# Substitutions in a nanobody against Rickettsia massiliae NusB

The nanobody covers a mostly helical surface of the transcription antitermination protein NusB from Rickettsia massiliae. Aromatic and aliphatic side chains lie among glutamines that offer hydrogen bonds. One helix presents two aspartates, and a loop adds another between hydrophobic residues.

Target sequence: MSSNKINKKSIARIAAVQAIYQNILQNNDDMDDIMQNVLSFYQNNNSITDLPENLKISLSISHFKMLVKSVFENINKLDEIIDNHLTNDKDPAHMPILLRALLRVSICELLFCPTTPAKVVINEYTDIANDMLNEHEIGFVNSVLDKIAKEHTRLI

Starting nanobody: QLQLVESGGGLVQAGGSLRLSCTASGSAYSMGWFRQGPGKEREFVAVIKVSDGKTYYVDSVKGRFTISRDNAKNTLYLQMNSLKSEDTAVYYCAALIGGKRIGLFYWGKGTRVTVSS

Backbone model:
């Protein structure tokens, strides 16, 4: 992998986090509509984005759709896992939307997508957390994914 | 985390004008407008690059719509003139946040524009 190019699956993971963020923000449970909206943004990137290093976005559509579908299929289990990792003084209803979206997708790929090694999943979503979240939230993501990987990972 | 709040939508006669506003709570690499008409997919309308002020428009609105930004108020505007019934849609403010590798975009909740004939 060249140091100046983000691979197709890494972009698909970012897009999946974006899709789940929109699901929560807009209270929109129409998965196909959400996926079209996200893909419309990435398909217009020549007009809309001036990405650093003049990167051309090449998204793995199949990986994107698989991740979004898997999150929707498992959303109650994912939220239960997320909420069980909160300390007693935290209200699940006040979790920042982007943090919850990232945790849903990352935990989903870690637990329910066995073709991706756990180490790869953790590294990929740690990078996304560093791009998207504040320092406090990044620490929480790392803590949650580490605990889950130690207890539930079957790909080692 | 970036918050986007749209306003300025409403009912307007064909040929009329509206100005949409979107206030952002943080910095963005670019900001823009998308719209979703009844029974249609969300489509790009216009974008402004924060760094150099370059603007881009979908062909159907060129010459009628103007995107602009007030840096002091951190507010994005869409001036819509010569409105047509085809412009009826929910208009969404969007902002692209630069990241270390690739940006994330944020949507507002949208503001409804209805153009009556």
């Amino acid at each position: 992998m060249s140091s100046n190019k983000i691979n197709k699956k890494s972009i698909a993971r970012i897009a999946a986090v974006q899709a789940i963020y929109q699901n929560i923000l807009q209270n929109n449970d129409d998965m196909d509509d959400i996926m079209q909206n996200v893909l419309s943004f990435y398909q217009n990137n020549n007009s809309i984005t001036d990405l650093p290093e003049n990167l051309k976005i090449s998204l793995s559509i199949s990986h994107f759709k698989m991740l979004v579908k898997s999150v929707f299929e498992n959303i109650n289990k994912l939220d239960e896992i997320i909420d069980n990792h909160l300390t007693n003084d935290k209200d699940p209803a006040h979790m920042p939307i982007l943090l919850r979206a990232l945790l849903r997708v990352s935990i989903c790929e870690l637990l329910f997508c066995p073709t991706t090694p756990a180490k790869v999943v953790i590294n990929e979503y740690t990078d996304i957390a560093n791009d998207m979240l504040n320092e406090h939230e990044i620490g929480f993501v790392n803590s949650v994914l580490d605990k889950i990987a130690k207890e539930h990972t079957r790909l080692i | 985390q970036l918050q986007l709040v749209e306003s300025g939508g409403g009912l307007v006669q064909a040929g009329g004008s509206l100005r949409l506003s979107c206030t952002a709570s943080g910095s963005a690499y670019s900001m823009g407008w998308f719209r979703q008409g009844p029974g249609k997919e969300r489509e790009f309308v216009a974008v402004i690059k924060v760094s150099d002020g370059k603007t881009y428009y979908v062909d159907s609105v060129k010459g009628r719509f103007t995107i602009s930004r007030d840096n002091a108020k951190n507010t994005l505007y869409l001036q819509m003139n010569s409105l047509k019934s085809e412009d009826t849609a929910v208009y969404y403010c969007a902002a692209l946040i630069g990241g270390k590798r690739i940006g994330l975009f944020y949507w507002g909740k949208g503001t409804r524009v209805t153009v009556s004939s």

All structures and binding effects here are computed, so experiments could tell a different story. Numbering runs sequentially along each chain, without an antibody scheme. Each variant is compared with the parent sequence, meaning the best design so far.

## Variant 1: K49I

K49I leaves predicted binding about the same. The lysine rests against target D50, whereas isoleucine meets target L55 in a shifted pose. Other contacts come and go with no net benefit, and the parent sequence stays.

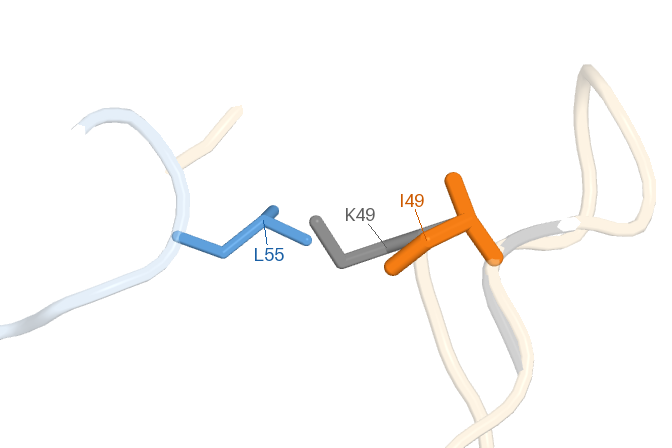
K49I near target L55, with the old binder laid onto the new pose, the old side chain gray, the new one orange and the target residue blue. Throughout, dashed lines are the polar contacts of just the one model drawn; the text counts only contacts that most of the models share.

## Variant 2: L96Q

L96Q performs much like the parent sequence in silico and is not kept. Leucine lies against target F41 and T49, while the more polar glutamine only grazes target L55 and I57. The pose moves, and new hydrogen bonds elsewhere may offset the lost packing.

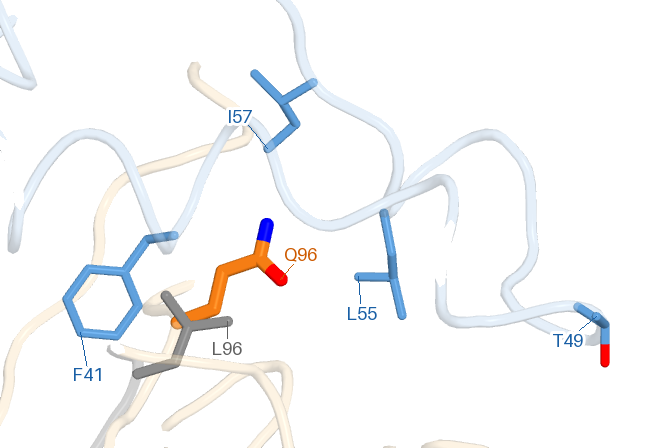
L96Q with target F41, T49, L55 and I57.

## Variant 3: F105T

F105T is less likely to bind, by the model. Phenylalanine nestles among target Q18, V38, F41 and Y42, and its backbone hydrogen-bonds to that glutamine. The variant cannot be placed reliably, but a small, polar threonine probably covers this largely hydrophobic patch poorly.

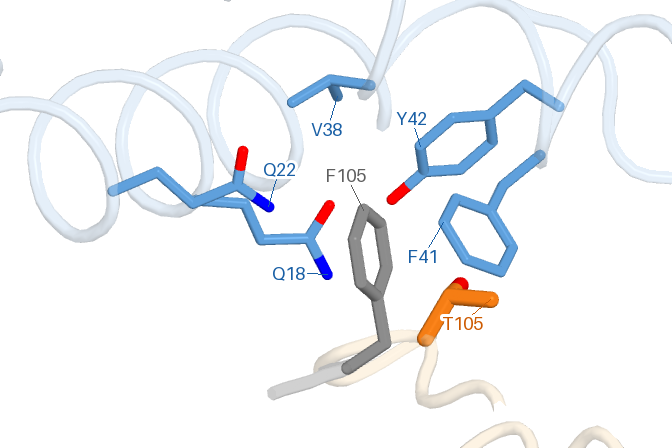
F105T with target Q18, Q22, V38, F41 and Y42.

## Variant 4: R101V

With R101V, the nanobody is predicted to bind more weakly. Arginine forms a salt bridge with target D131, which a short, uncharged valine cannot do. That loss is a plausible cause, although the variant's pose is too uncertain to interpret.

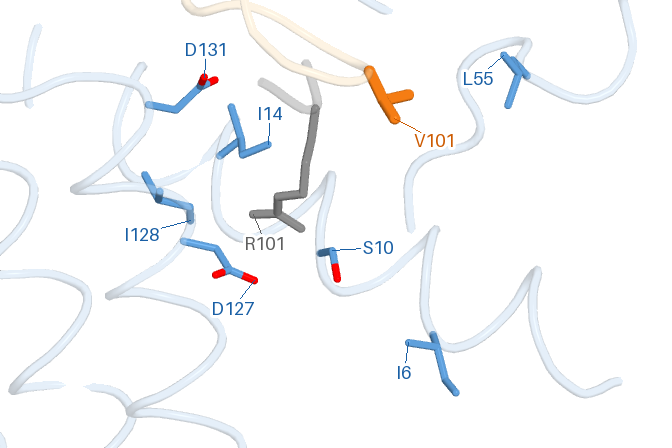
R101V with target residues including I6, D127 and D131.

## Variant 5: K49R

K49R makes little difference to predicted binding. Where lysine simply touches target D50, arginine makes a salt bridge with it and hydrogen-bonds to the target backbone at T49 and D50. Some packing is lost elsewhere, perhaps cancelling the benefit, and lysine stays.

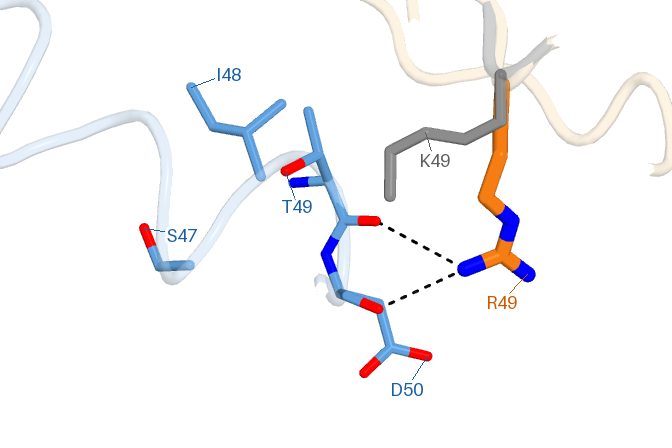
K49R beside target S47, I48, T49 and D50.

## Variant 6: K49N

By the model, K49N is about as likely to bind as the parent sequence, which is retained. The pose shifts, and asparagine gives up the contact with target D50 without finding a lasting partner. Three dissimilar replacements with the same outcome suggest a tolerant position.

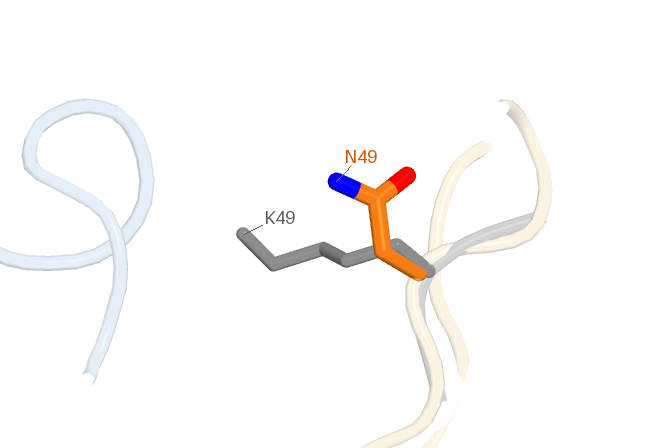
K49N, with the old binder laid onto the new pose and no target residue near enough to draw.

## Variant 7: L96R

L96R outperforms the parent sequence in silico and is carried forward. Leucine touches target F41 and T49; arginine keeps the T49 contact, hydrogen-bonds to that residue's backbone and reaches target L51. Its long stem and hydrogen-donating tip seem suited to this loop. Binder A94 also picks up contact with target F41.

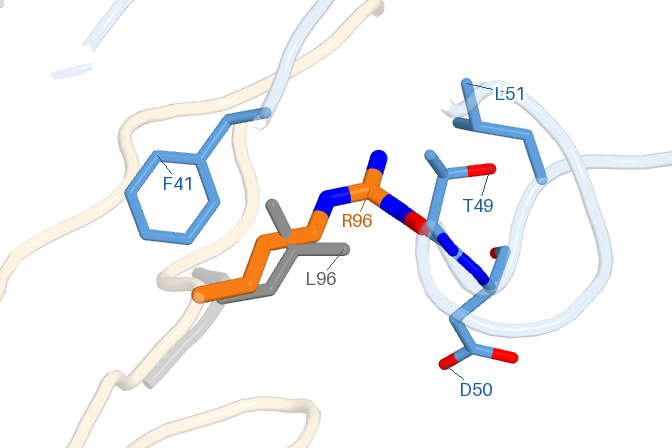
L96R with target F41, T49, D50 and L51.

## Variant 8: R96K

R96K is predicted to bind more weakly than the new parent sequence. Lysine preserves the charge and the hydrogen bond to target T49 but loses target L51, and binder K100 loses its backbone bond to target D131. Positive charge alone appears insufficient here.

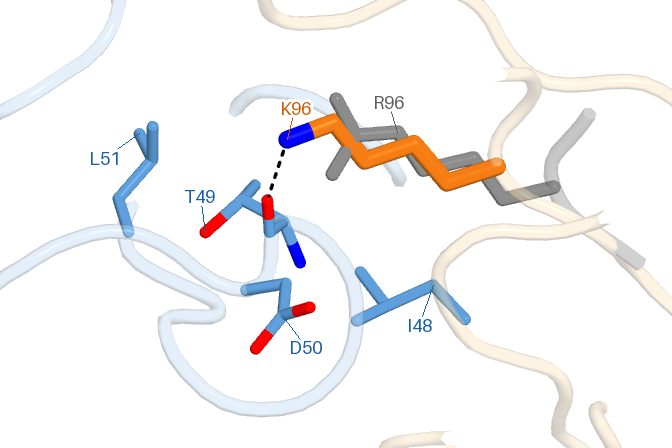
R96K beside target I48, T49, D50 and L51.

## Variant 9: G103P

G103P is slightly more likely to bind, by the model, and joins the parent sequence. Glycine only brushes target I14 and M132, whereas proline settles against target L51. The added nonpolar contact may account for the small gain, possibly helped by a stiffer binder loop.

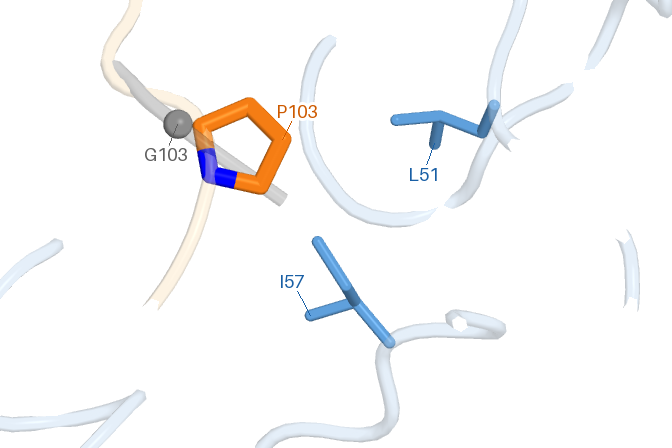
G103P near target L51 and I57, with the old binder laid onto the new pose.

## Variant 10: P103V

In silico, P103V is level with the parent sequence, so proline stays. Valine keeps the contact with target L51 and adds target L55. This suggests that a compact nonpolar side chain is enough, with no special need for proline's ring.

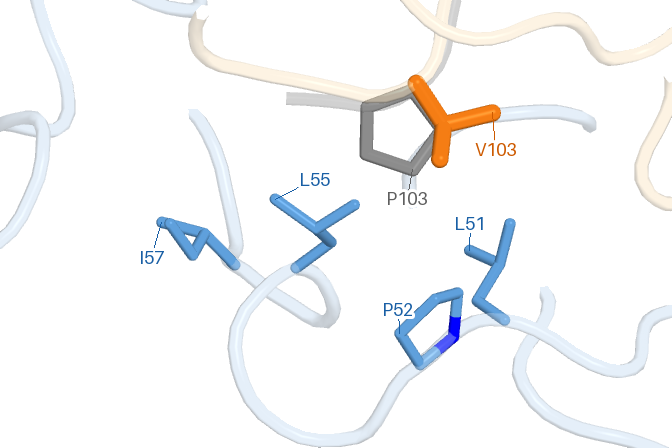
P103V with target L51, P52, L55 and I57.

## Variant 11: F105A

F105A underperforms in silico. Alanine retains the backbone bond to target Q18 and still touches target F41, but loses target Y42 as the pose shifts. Because the backbone bond survives, the missing ring is the likely cause, in keeping with the threonine result.

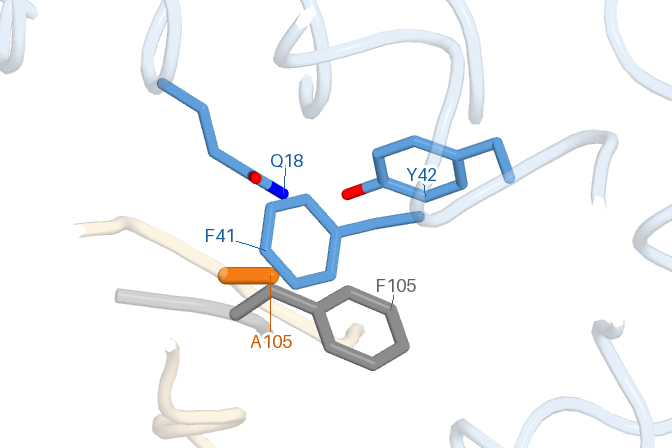
F105A with target Q18, F41 and Y42.

## Variant 12: R101K

The model rates R101K as less likely to bind. Both side chains touch target I6, but the salt bridge moves from target D131 to D127. Arginine's broad, flat charged group may engage the target in a geometry that lysine's single amine cannot reproduce.

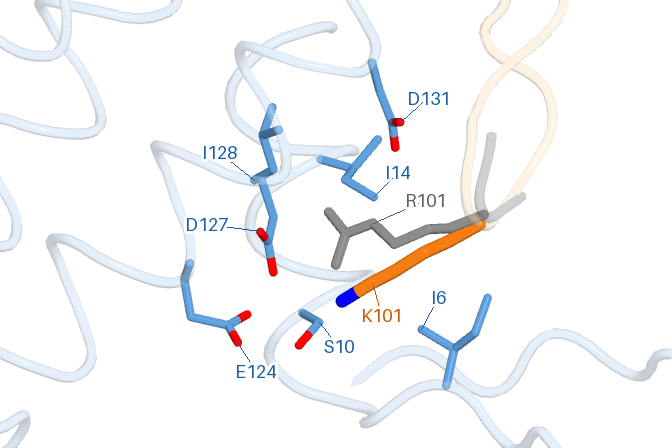
R101K with target residues including I6, D127 and D131.

## Variant 13: G98K

G98K is predicted to bind more tightly and is adopted. Neither residue holds a persistent contact with NusB, so any effect is presumably indirect. Elsewhere, binder R42 gains hydrogen bonds to target Q22 and Q26, and binder Y92 meets the latter. Replacing a flexible glycine may alter how the nanobody sits.

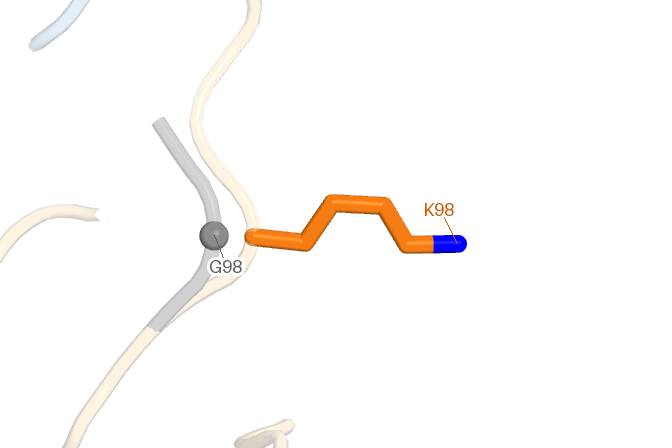
G98K, with no target residue close enough to draw.

## Variant 14: F105W

F105W underperforms the parent sequence in silico. Tryptophan keeps the backbone bond to target Q18 and the packing against target F41 and T49, even adding a hydrogen bond to the latter's backbone. These contacts do not explain the decline, though the larger ring may fit less comfortably.

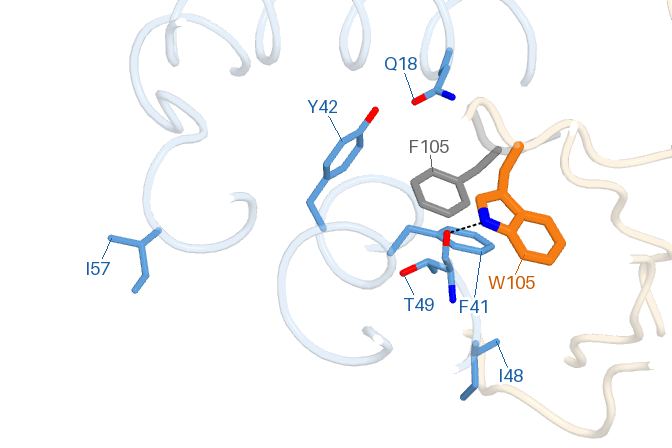
F105W with target residues including Q18, F41, Y42 and T49.

## Variant 15: I97V

I97V is more likely to bind, by the model, and becomes the parent sequence. Valine is one carbon smaller than isoleucine, and neither consistently touches NusB. The contacts offer no explanation for the gain.

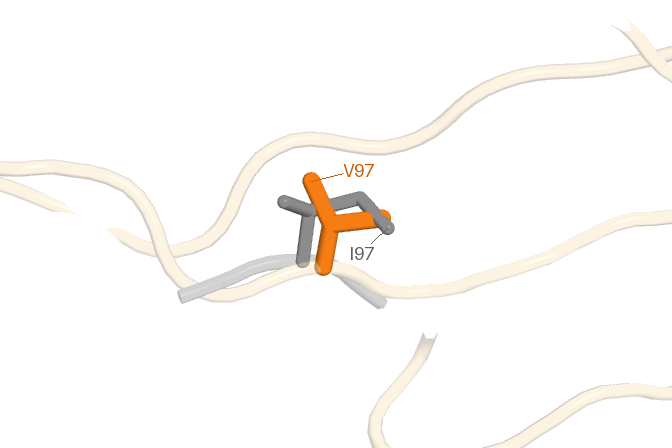
I97V, with no target residue within drawing range.

## Variant 16: L104I

Predicted binding is weaker with L104I. Both isomers lie against target M132, but binder R101 loses target I6 and binder K109 loses target L25, despite new polar contacts elsewhere. Branching closer to the backbone may disturb the surrounding loop.

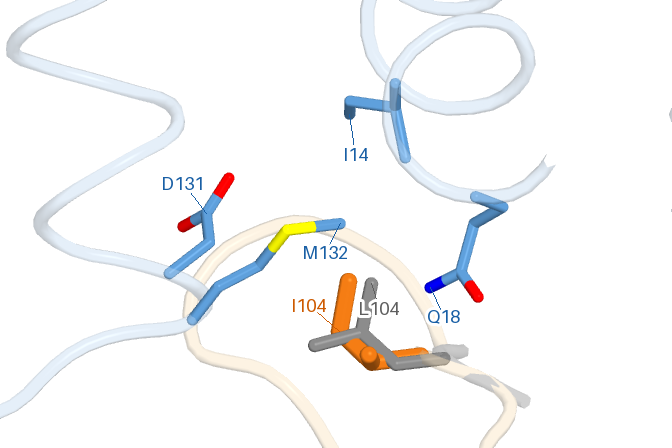
L104I with target I14, Q18, D131 and M132.

## Variant 17: R101K

In the current parent sequence, R101K is predicted to bind far more weakly. Arginine now lies against target I6, D127 and D131, forming a salt bridge with the last. Lysine makes only a salt bridge with target D127, and binder K100 loses a hydrogen bond to target N130. The penalty may exceed the earlier one because arginine now supports more of the interface.

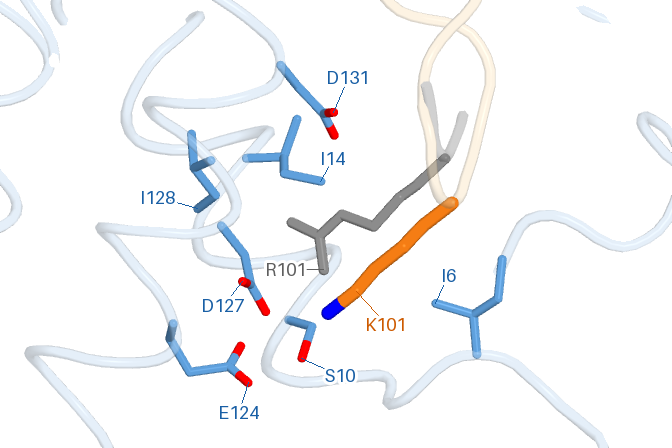
R101K with target residues including I6, I14, D127 and D131.

## The resulting design

The best design overall carries L96R/I97V/G98K/G103P. It far outperforms the starting nanobody in silico, and its interface is predicted with moderate confidence.

Final nanobody: QLQLVESGGGLVQAGGSLRLSCTASGSAYSMGWFRQGPGKEREFVAVIKVSDGKTYYVDSVKGRFTISRDNAKNTLYLQMNSLKSEDTAVYYCAARVKGKRIPLFYWGKGTRVTVSS

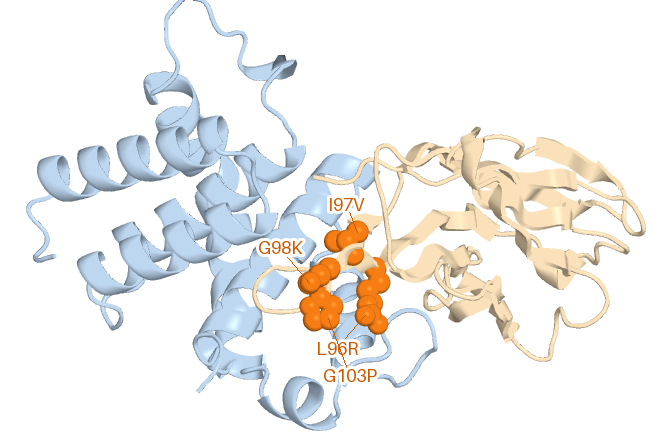
The final complex, with NusB pale blue, the nanobody pale orange and the L96R/I97V/G98K/G103P side chains as orange spheres.

## What NusB wants from a binder

The predictions favor two anchors. One is phenylalanine at binder position 105, with its ring against target F41 and Y42 and its backbone bonded to target Q18. The other is arginine at binder position 101, paired with target D131.

Around them, the model prefers binder R96, which ends in a salt bridge with target D50, and binder L104 against target M132. A compact nonpolar residue at binder position 103, proline or valine, meets target L51 and helps slightly. Binder V97 and K98 are favored without steady contacts of their own, while binder position 49 tolerates every replacement tried.

The predictions argue against shrinking or enlarging the aromatic anchor, replacing either of those arginines with lysine, or putting valine at binder position 101 or isoleucine at 104. On this surface, side-chain shape appears to matter even when charge or hydrophobicity is preserved.